Pairing a minibinder with a strand of a GntR family regulator

A tyrosine on an exposed strand marks this site, offering its backbone to a partner strand beside a helix bearing leucines and a phenylalanine. The target is a GntR family transcriptional regulator from Micromonospora, and the binder is an 86-residue miniprotein. All structures and binding effects described here are computed, not measured.

Target sequence: MPTPHYGQPRYRFIASDLRERIESGAIPPGSLLPTESALTAEYRTSRGTVRQAIAALRDDGLVATEHGRGTVAQMRSIDNPLPEGLEIETRQRTVAASTELARLFGVDVDTPLLERETIARRHEAVESVTRIYHLPTQVV

Starting binder: MKFKKVSEVSIKSGGYPITFIFKRDGDDLEVLIKLGDDYVLLFEAKAKGEPIEKLVEKIKFHIKLNLPEDVEIDDEFLLNQLKKIQ

Here is the predicted structure of the unmutated complex.
């Protein structure tokens, strides 16, 4: 039976591989990482090693723990440049519900909605735009 | 906004009722995804000269970026819908 090959500490390899998946968009910003159980199976390693890899990513600001949800890949920031050729710009704001959005949410036109806009560009040319809308959290 | 071809379809995924509205006018592609009562996602892209498979990849990237992970949308479903409005 062949033994596993060791070229570096396993947690560093796993952290480096997960970093590449996050930075390339294979694990999108704002999404959950695979569970610790899934990662132990994928990398054929212990839970302790996976936790150590995730801790390294957290220390670098690439993931965060969301209480009750798990480990979330961070939204890319100005300080986390994307792979060559792709630029992502994200902003959040409050907008007035259009007629179509008001109908879809079952609210009045001009009802405030939270909008997160993501623009993907290559060489200054816009490839795609995504806007996600949701009702504001009732705080106050 | 005026769109010449429109397709609307509803499915269920990850316990969510999901409504897709696919709209195309020549080069302009818009995909609206309503996830229950909680979220509406609007995807926009230029479709001219793009293989349909690449448009599917872009839509899936934005779904993964913005929607809960238990929402899973089949590649074949997206392909079939984009073909209807091509």
């Amino acid at each position: 039976m062949p033994t596993p090959h060791y070229g570096q500490p396993r947690y560093r390899f796993i952290a480096s591989d997960l970093r590449e998946r996050i930075e390339s968009g294979a694990i999108p910003p704002g999404s959950l990482l695979p569970t610790e159980s899934a990662l132990t199976a994928e990398y054929r390693t212990s839970r302790g090693t996976v936790r150590q890899a995730i801790a390294a990513l957290r220390d670098d600001g690439l993931v965060a723990t969301e209480h009750g949800r798990g480990t979330v890949a961070q939204m890319r920031s100005i300080d986390n440049p994307l792979p060559e050729g792709l630029e992502i710009e994200t902003r959040q704001r409050t907008v007035a519900a259009s007629t179509e959005l008001a109908r879809l949410f079952g609210v009045d036109v001009d009802t405030p909605l939270l909008e997160r806009e993501t623009i993907a560009r290559r060489h200054e040319a816009v490839e795609s735009v995504t806007r996600i809308y949701h009702l504001p959290t009732q705080v106050v | 906004m005026k769109f010449k071809k429109v397709s609307e379809v509803s499915i269920k995924s990850g316990g969510y009722p999901i409504t897709f509205i696919f709209k195309r006018d020549g080069d302009d592609l818009e995909v609206l995804i309503k996830l229950g009562d909680d979220y509406v996602l609007l995807f926009e892209a230029k479709a001219k000269g793009e293989p349909i498979e690449k448009l599917v990849e872009k839509i899936k990237f934005h779904i993964k970026l913005n929607l809960p992970e238990d929402v899973e949308i089949d590649d074949e479903f997206l392909l079939n819908q984009l073909k209807k409005i091509q």

In the starting design, our first lead, V40, L42 and E44 on the binder's fourth strand form backbone hydrogen bonds with target Y133, R131 and V129. The binder's first helix adds contacts through K58, H62, L65 and N66.

The first candidate, with L65E in that helix and E69D in a loop, is predicted to bind far worse. Binder L65 had rested against target P28, while E69 had no regular partner. The variant has no reliable placement, possibly because a charge replaces a nonpolar contact.

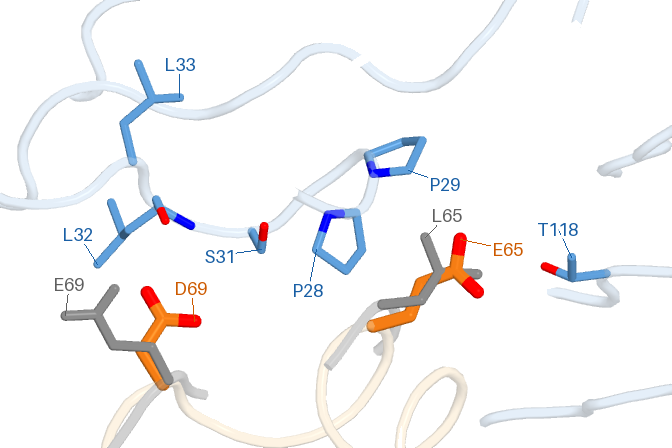
L65E and E69D laid onto the earlier pose, with old side chains gray, new ones orange and target residues, including P28 and P29, blue. These views use one predicted model apiece and draw its polar contacts as dashes; only those that persist from model to model count as bonds in the text.

Combining L41F on the fourth strand with F61L in the helix leaves predicted affinity about the same, and neither is kept. Position 41 moves its contact from target T130 to I132, while binder Y39 loses I132 as the pose shifts, which may be an even trade. Position 61 makes no consistent contact either way.

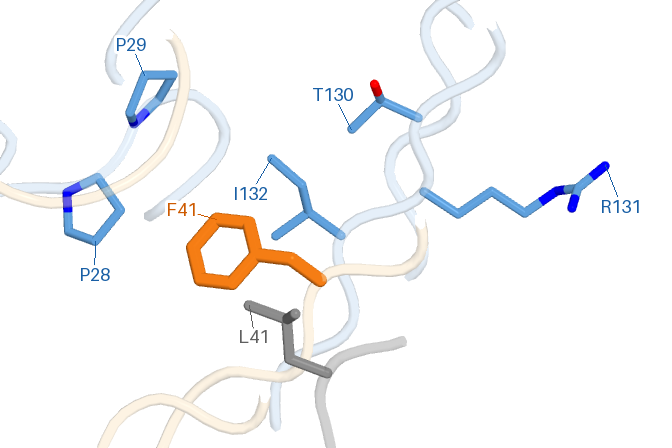
L41F beside target T130, R131 and I132.

The loop mutation D70N comes out ahead in the prediction and becomes the current lead. Neither side chain holds onto the target, and the binder shifts, losing the backbone bond from E44 to target V129. A negative charge is gone, but the contacts do not explain the gain.

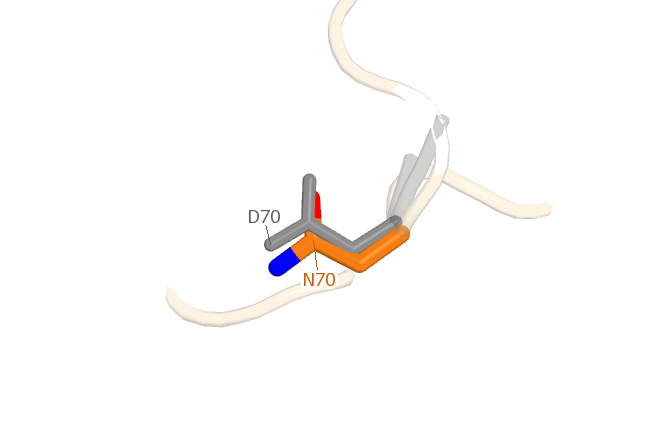
D70N, with the old binder laid onto the new pose and no target residue near enough to draw.

With K64E and L65E in the helix, predicted affinity is far lower. In the current lead, K64 lies against target N80, and L65 against target R76 and L82. With two glutamates, no dependable pose emerges. Both candidates containing L65E behave this way, which casts suspicion on it without isolating it.

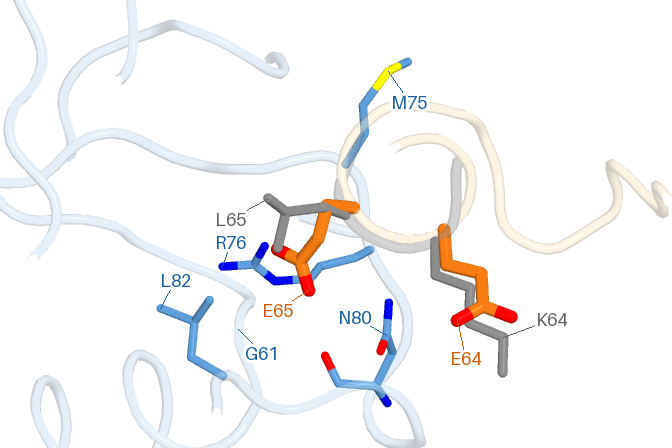
K64E and L65E laid onto the earlier pose, near target R76, N80 and L82.

Shortening two strand glutamates, E8D and E44D, gives a candidate predicted to bind worse. D44 gains a backbone bond to target V129 and a salt bridge to target R131. However, position 8 loses its salt bridge to target R103, and binder K34 its hydrogen bond to target L104. The losses may outweigh the gains here.

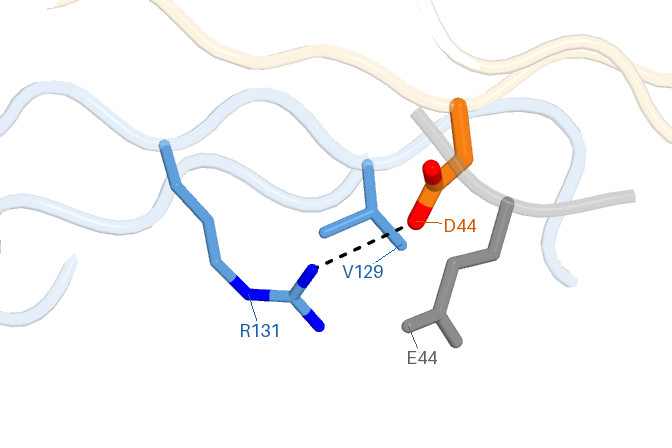
E44D beside target V129 and R131.

Y39F on the fourth strand and K64N in the helix together come out behind in the prediction. F39 keeps target I132 and H134 and adds P29, while position 64 trades contact with target N80 for a backbone hydrogen bond to R76. Binder K34 loses its bond to target L104, but other contacts form, leaving the cause unclear.

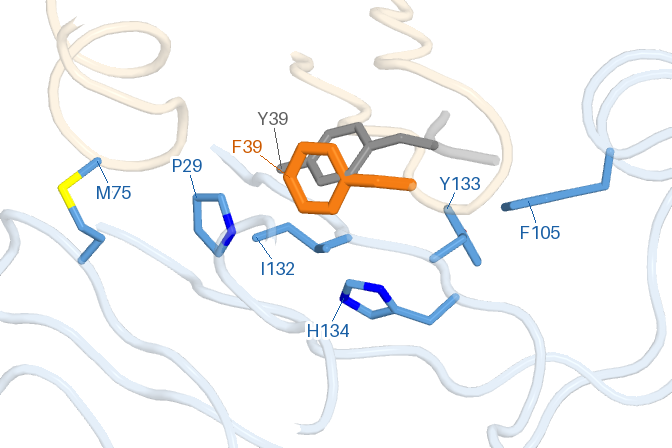
Y39F among target P29, I132 and H134.

Predicted affinity is much lower for K34L on the third strand paired with L41D on the fourth, and the binder cannot be placed with confidence. Leucine cannot make the lysine side chain's hydrogen bond to the backbone of target L104. Aspartate puts a charge where L41 covered target T130 and I132, probably a costly place to shed water.

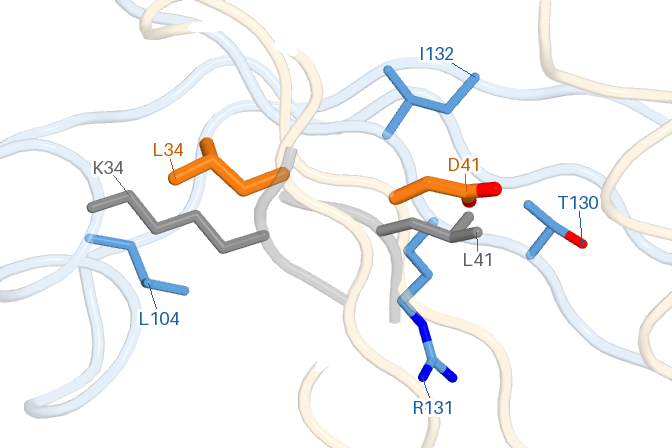
K34L and L41D with target L104, T130 and I132.

A candidate with two new arginines, L42R on the fourth strand and K64R in the helix, is predicted to bind better and becomes the current lead. R42 retains the backbone bond to target R131 and now both lies against and hydrogen-bonds to target Y133, as its long stem and polar tip allow. R64 only grazes target N80. The shifted pose restores the bond from binder E44 to target V129, though binder E8 and K34 lose their polar contacts. R42 looks the likelier contributor, but the two are not separated.

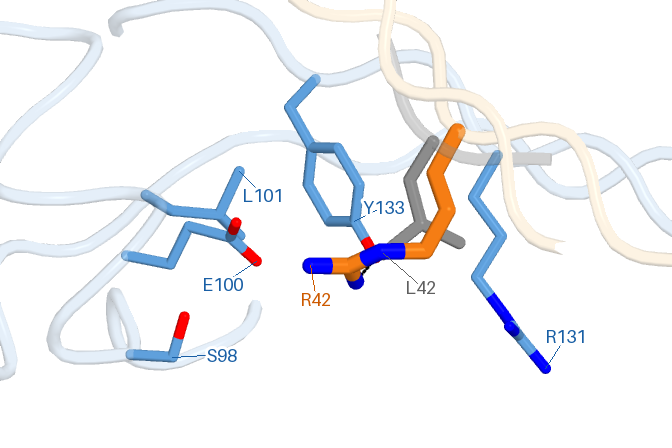
L42R near target E100, L101, R131 and Y133.

L35I on the third strand plus K58V in the helix falls far behind in the prediction. Position 35 has no lasting target contact before or after. K58 had lain along target E127, whereas valine just brushes target S128, suggesting that a long, positive side chain suits this acidic spot.

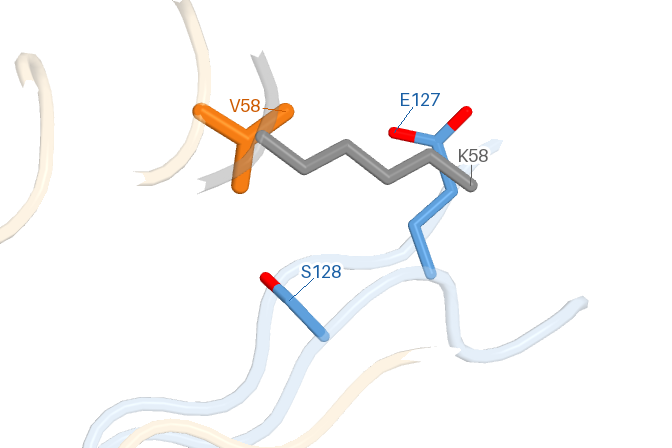
K58V beside target E127 and S128.

Predicted affinity is higher with K46P on the fourth strand and E69S in the loop, and both are carried forward. The new residues make only glancing contacts, P46 with target E127 and S69 with target E23 and R76, the latter already grazed by E69. Binder H62 gains packing against target T118, so the benefit may be indirect.

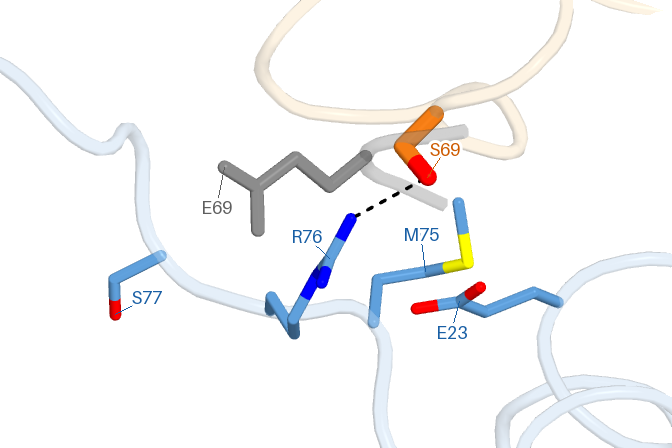
E69S near target E23 and R76.

The pairing of K58I in the helix with N70S in the loop is predicted to bind worse. Isoleucine gives up target E127, and position 70 still has no regular partner. As the binder shifts, E44 loses its backbone bond to target V129 and its salt bridge to R131. Binder K58 may help keep this end of the strand pair seated.

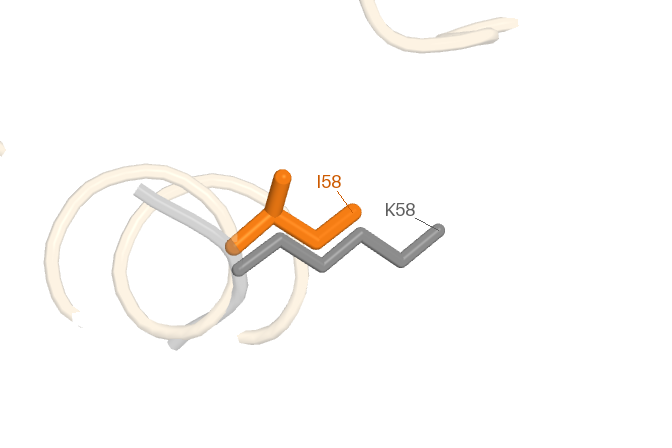
K58I, with the old binder laid onto the new pose and no target residue within drawing range.

K34R and Y39F, on the third and fourth strands, come out far behind in the prediction. R34 adds a hydrogen bond to the backbone of target L104, while F39 keeps target I132 but exchanges G25 and H134 for M75. The pose moves, costing binder F61 and H62 some packing and bringing binder R42 near the like charge of target R131. That rearrangement may explain the drop.

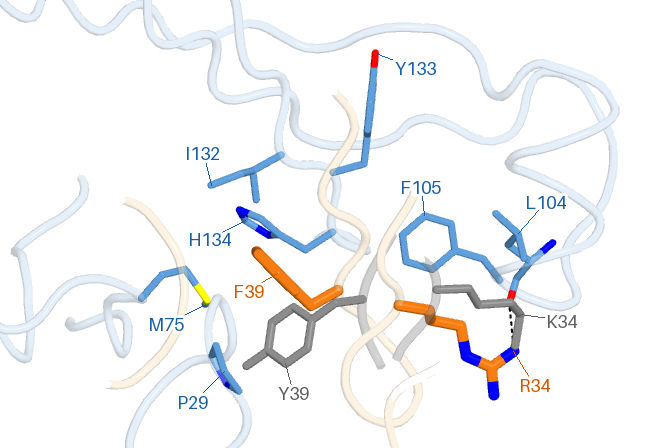
K34R and Y39F with target M75, L104, I132 and H134.

Y39H with E44I, both on the fourth strand, is predicted to bind much worse. H39 stays against target I132 and H134 and gains a hydrogen bond to the latter. I44 keeps the backbone bond to target V129 but loses the salt bridge to R131, with no new packing in return. These modest changes do not readily explain so large a drop.

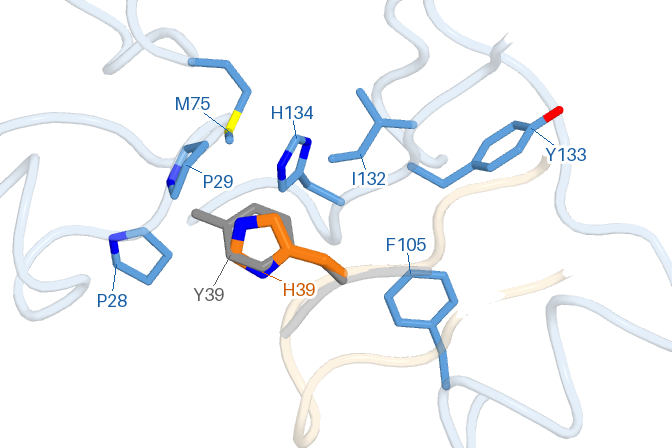
Y39H among target P28, I132 and H134.

Introducing two tyrosines, P46Y on the fourth strand and K58Y in the helix, lowers predicted affinity sharply. Neither retains contact with target E127. In the shifted pose, binder F43 and A45 leave target S128, and binder R42 loses the salt bridge it makes to target E100 in the current lead. The rings may fit poorly at this end of the interface.

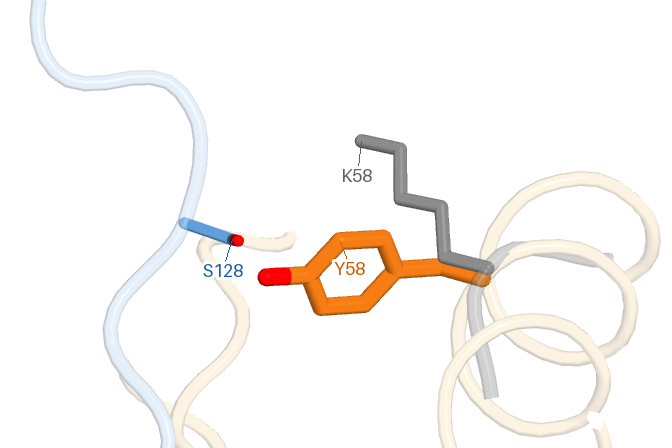
K58Y near target S128, with the old binder laid onto the new pose.

E44W on the fourth strand and F61L in the helix come out ahead in the prediction, and this candidate becomes the current lead. W44 gives up the salt bridge to target R131 but keeps the backbone bond to target V129 and lays its broad ring against that valine. L61 only skims target L82, L86 and I88, where phenylalanine had packed. Meanwhile, binder H62 gains packing with target S128 and V129, and binder R64 bonds to the backbone of target N80. The new packing plausibly repays the lost salt bridge, although neither mutation is tested alone.

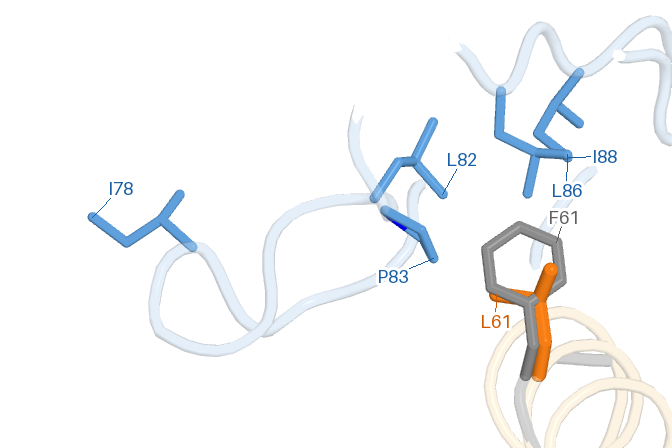
F61L near target L82, P83, L86 and I88.

With V40T and F43Q on the fourth strand, the design is predicted to bind far worse. V40 had nestled among target L101, L104 and F105. Threonine, similar in shape but polar, retains only F105 of these, along with the backbone bond to target Y133. Position 43 moves from target S128 to T130. Lost nonpolar contact is a likely cause.

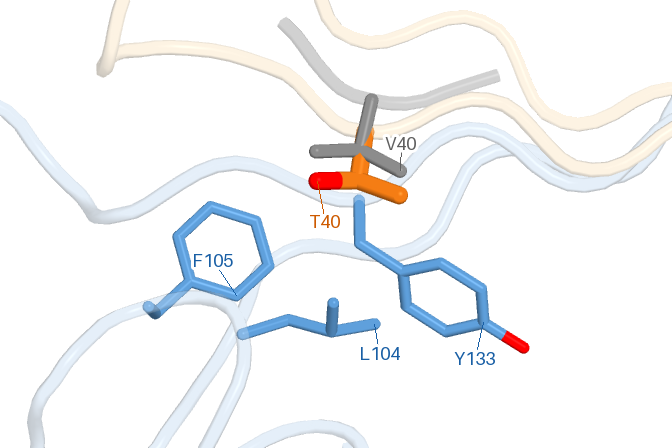
V40T near target L104, F105 and Y133, with the old binder laid onto the new pose.

Predicted affinity is lower for L41V on the fourth strand combined with N66I in the helix. Both still touch target I132, but the shorter valine loses target T130, and isoleucine cannot reproduce the asparagine's hydrogen bonds to target R116 and T118. Either loss could matter.

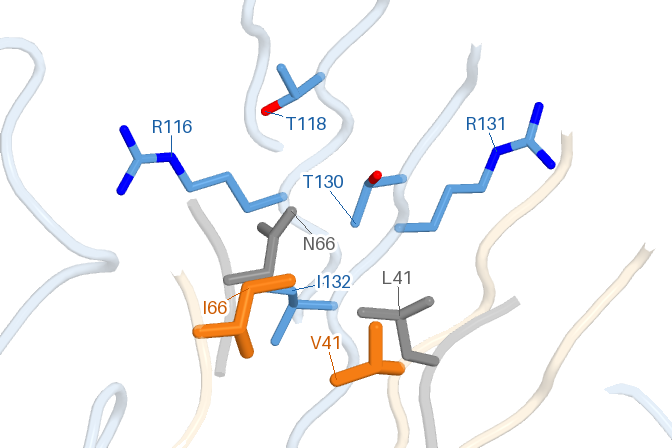
L41V and N66I with target R116, T118, T130 and I132.

N66W alone comes out behind in the prediction. The ring covers target T118, T130 and I132, but the hydrogen bonds to R116 and T118 disappear, and binder K58 and H62 lose contacts as the pose shifts. Together with N66I, this suggests that a small polar group serves better here than hydrophobic bulk.

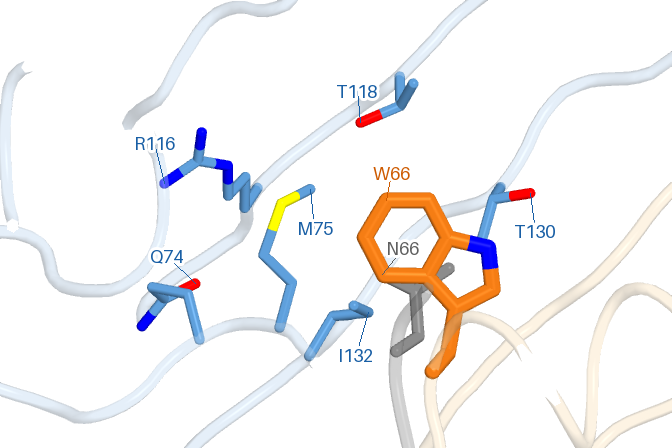
N66W among target R116, T118, T130 and I132.

Y39F on the fourth strand with L67M in the loop is predicted to bind far worse. F39 preserves packing with target I132 and H134, while position 67 swaps a faint contact with target I132 for a backbone hydrogen bond to R76. The contacts offer no clear explanation, although every candidate replacing binder Y39 has fallen behind.

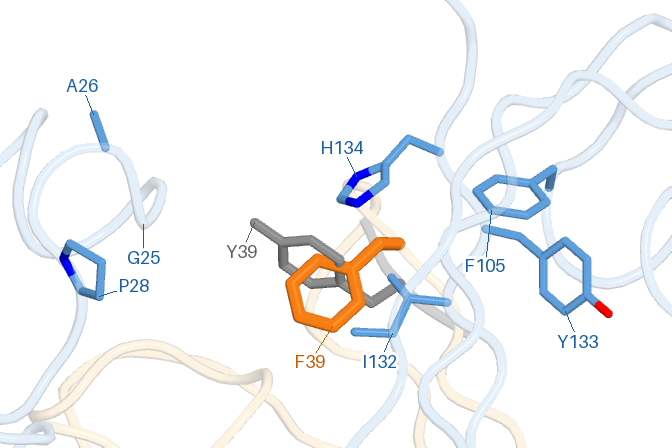
Y39F near target P28, I132 and H134.

The best design overall is the one completed by E44W and F61L, which also carries L42R, K46P, K64R, E69S and D70N. It is predicted to bind far better than the start, with a confidently modelled interface.

Final binder: MKFKKVSEVSIKSGGYPITFIFKRDGDDLEVLIKLGDDYVLRFWAPAKGEPIEKLVEKIKLHIRLNLPSNVEIDDEFLLNQLKKIQ

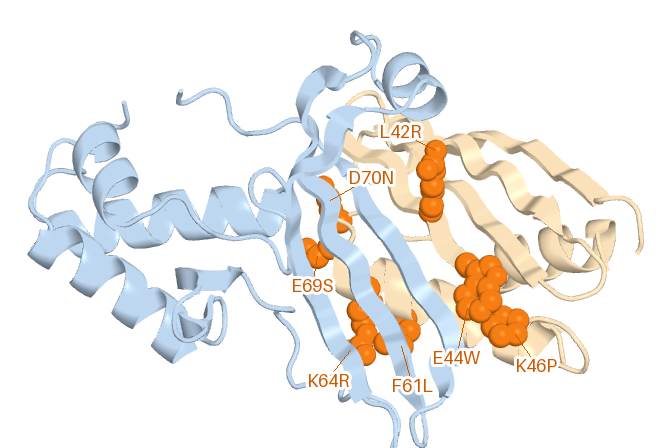
The final complex, with the target pale blue, the binder pale orange and side chains that differ from the start as orange spheres.

The predictions favor a binder strand whose positions 40, 42 and 44 pair with the backbone of target Y133, R131 and V129. Along it, they favor nonpolar valine at 40 against target L101, L104 and F105, a sizeable hydrophobic residue at 41 over target T130 and I132, and tyrosine at 39 beside target H134. Arginine at 42 can reach target E100, and tryptophan at 44 can cover target V129.

On the binder helix, the favored residues are lysine at 58 by target E127, histidine at 62 bonding to target S128 and T130, a positive side chain at 64, leucine at 65, and asparagine at 66 bonding to target R116 and T118. The predictions discourage acids at 41 and 65, a polar residue at 40, and hydrophobic replacements at 58 and 66. Most of these preferences are inferred from paired mutations, and that for H62 rests on its modelled contacts alone.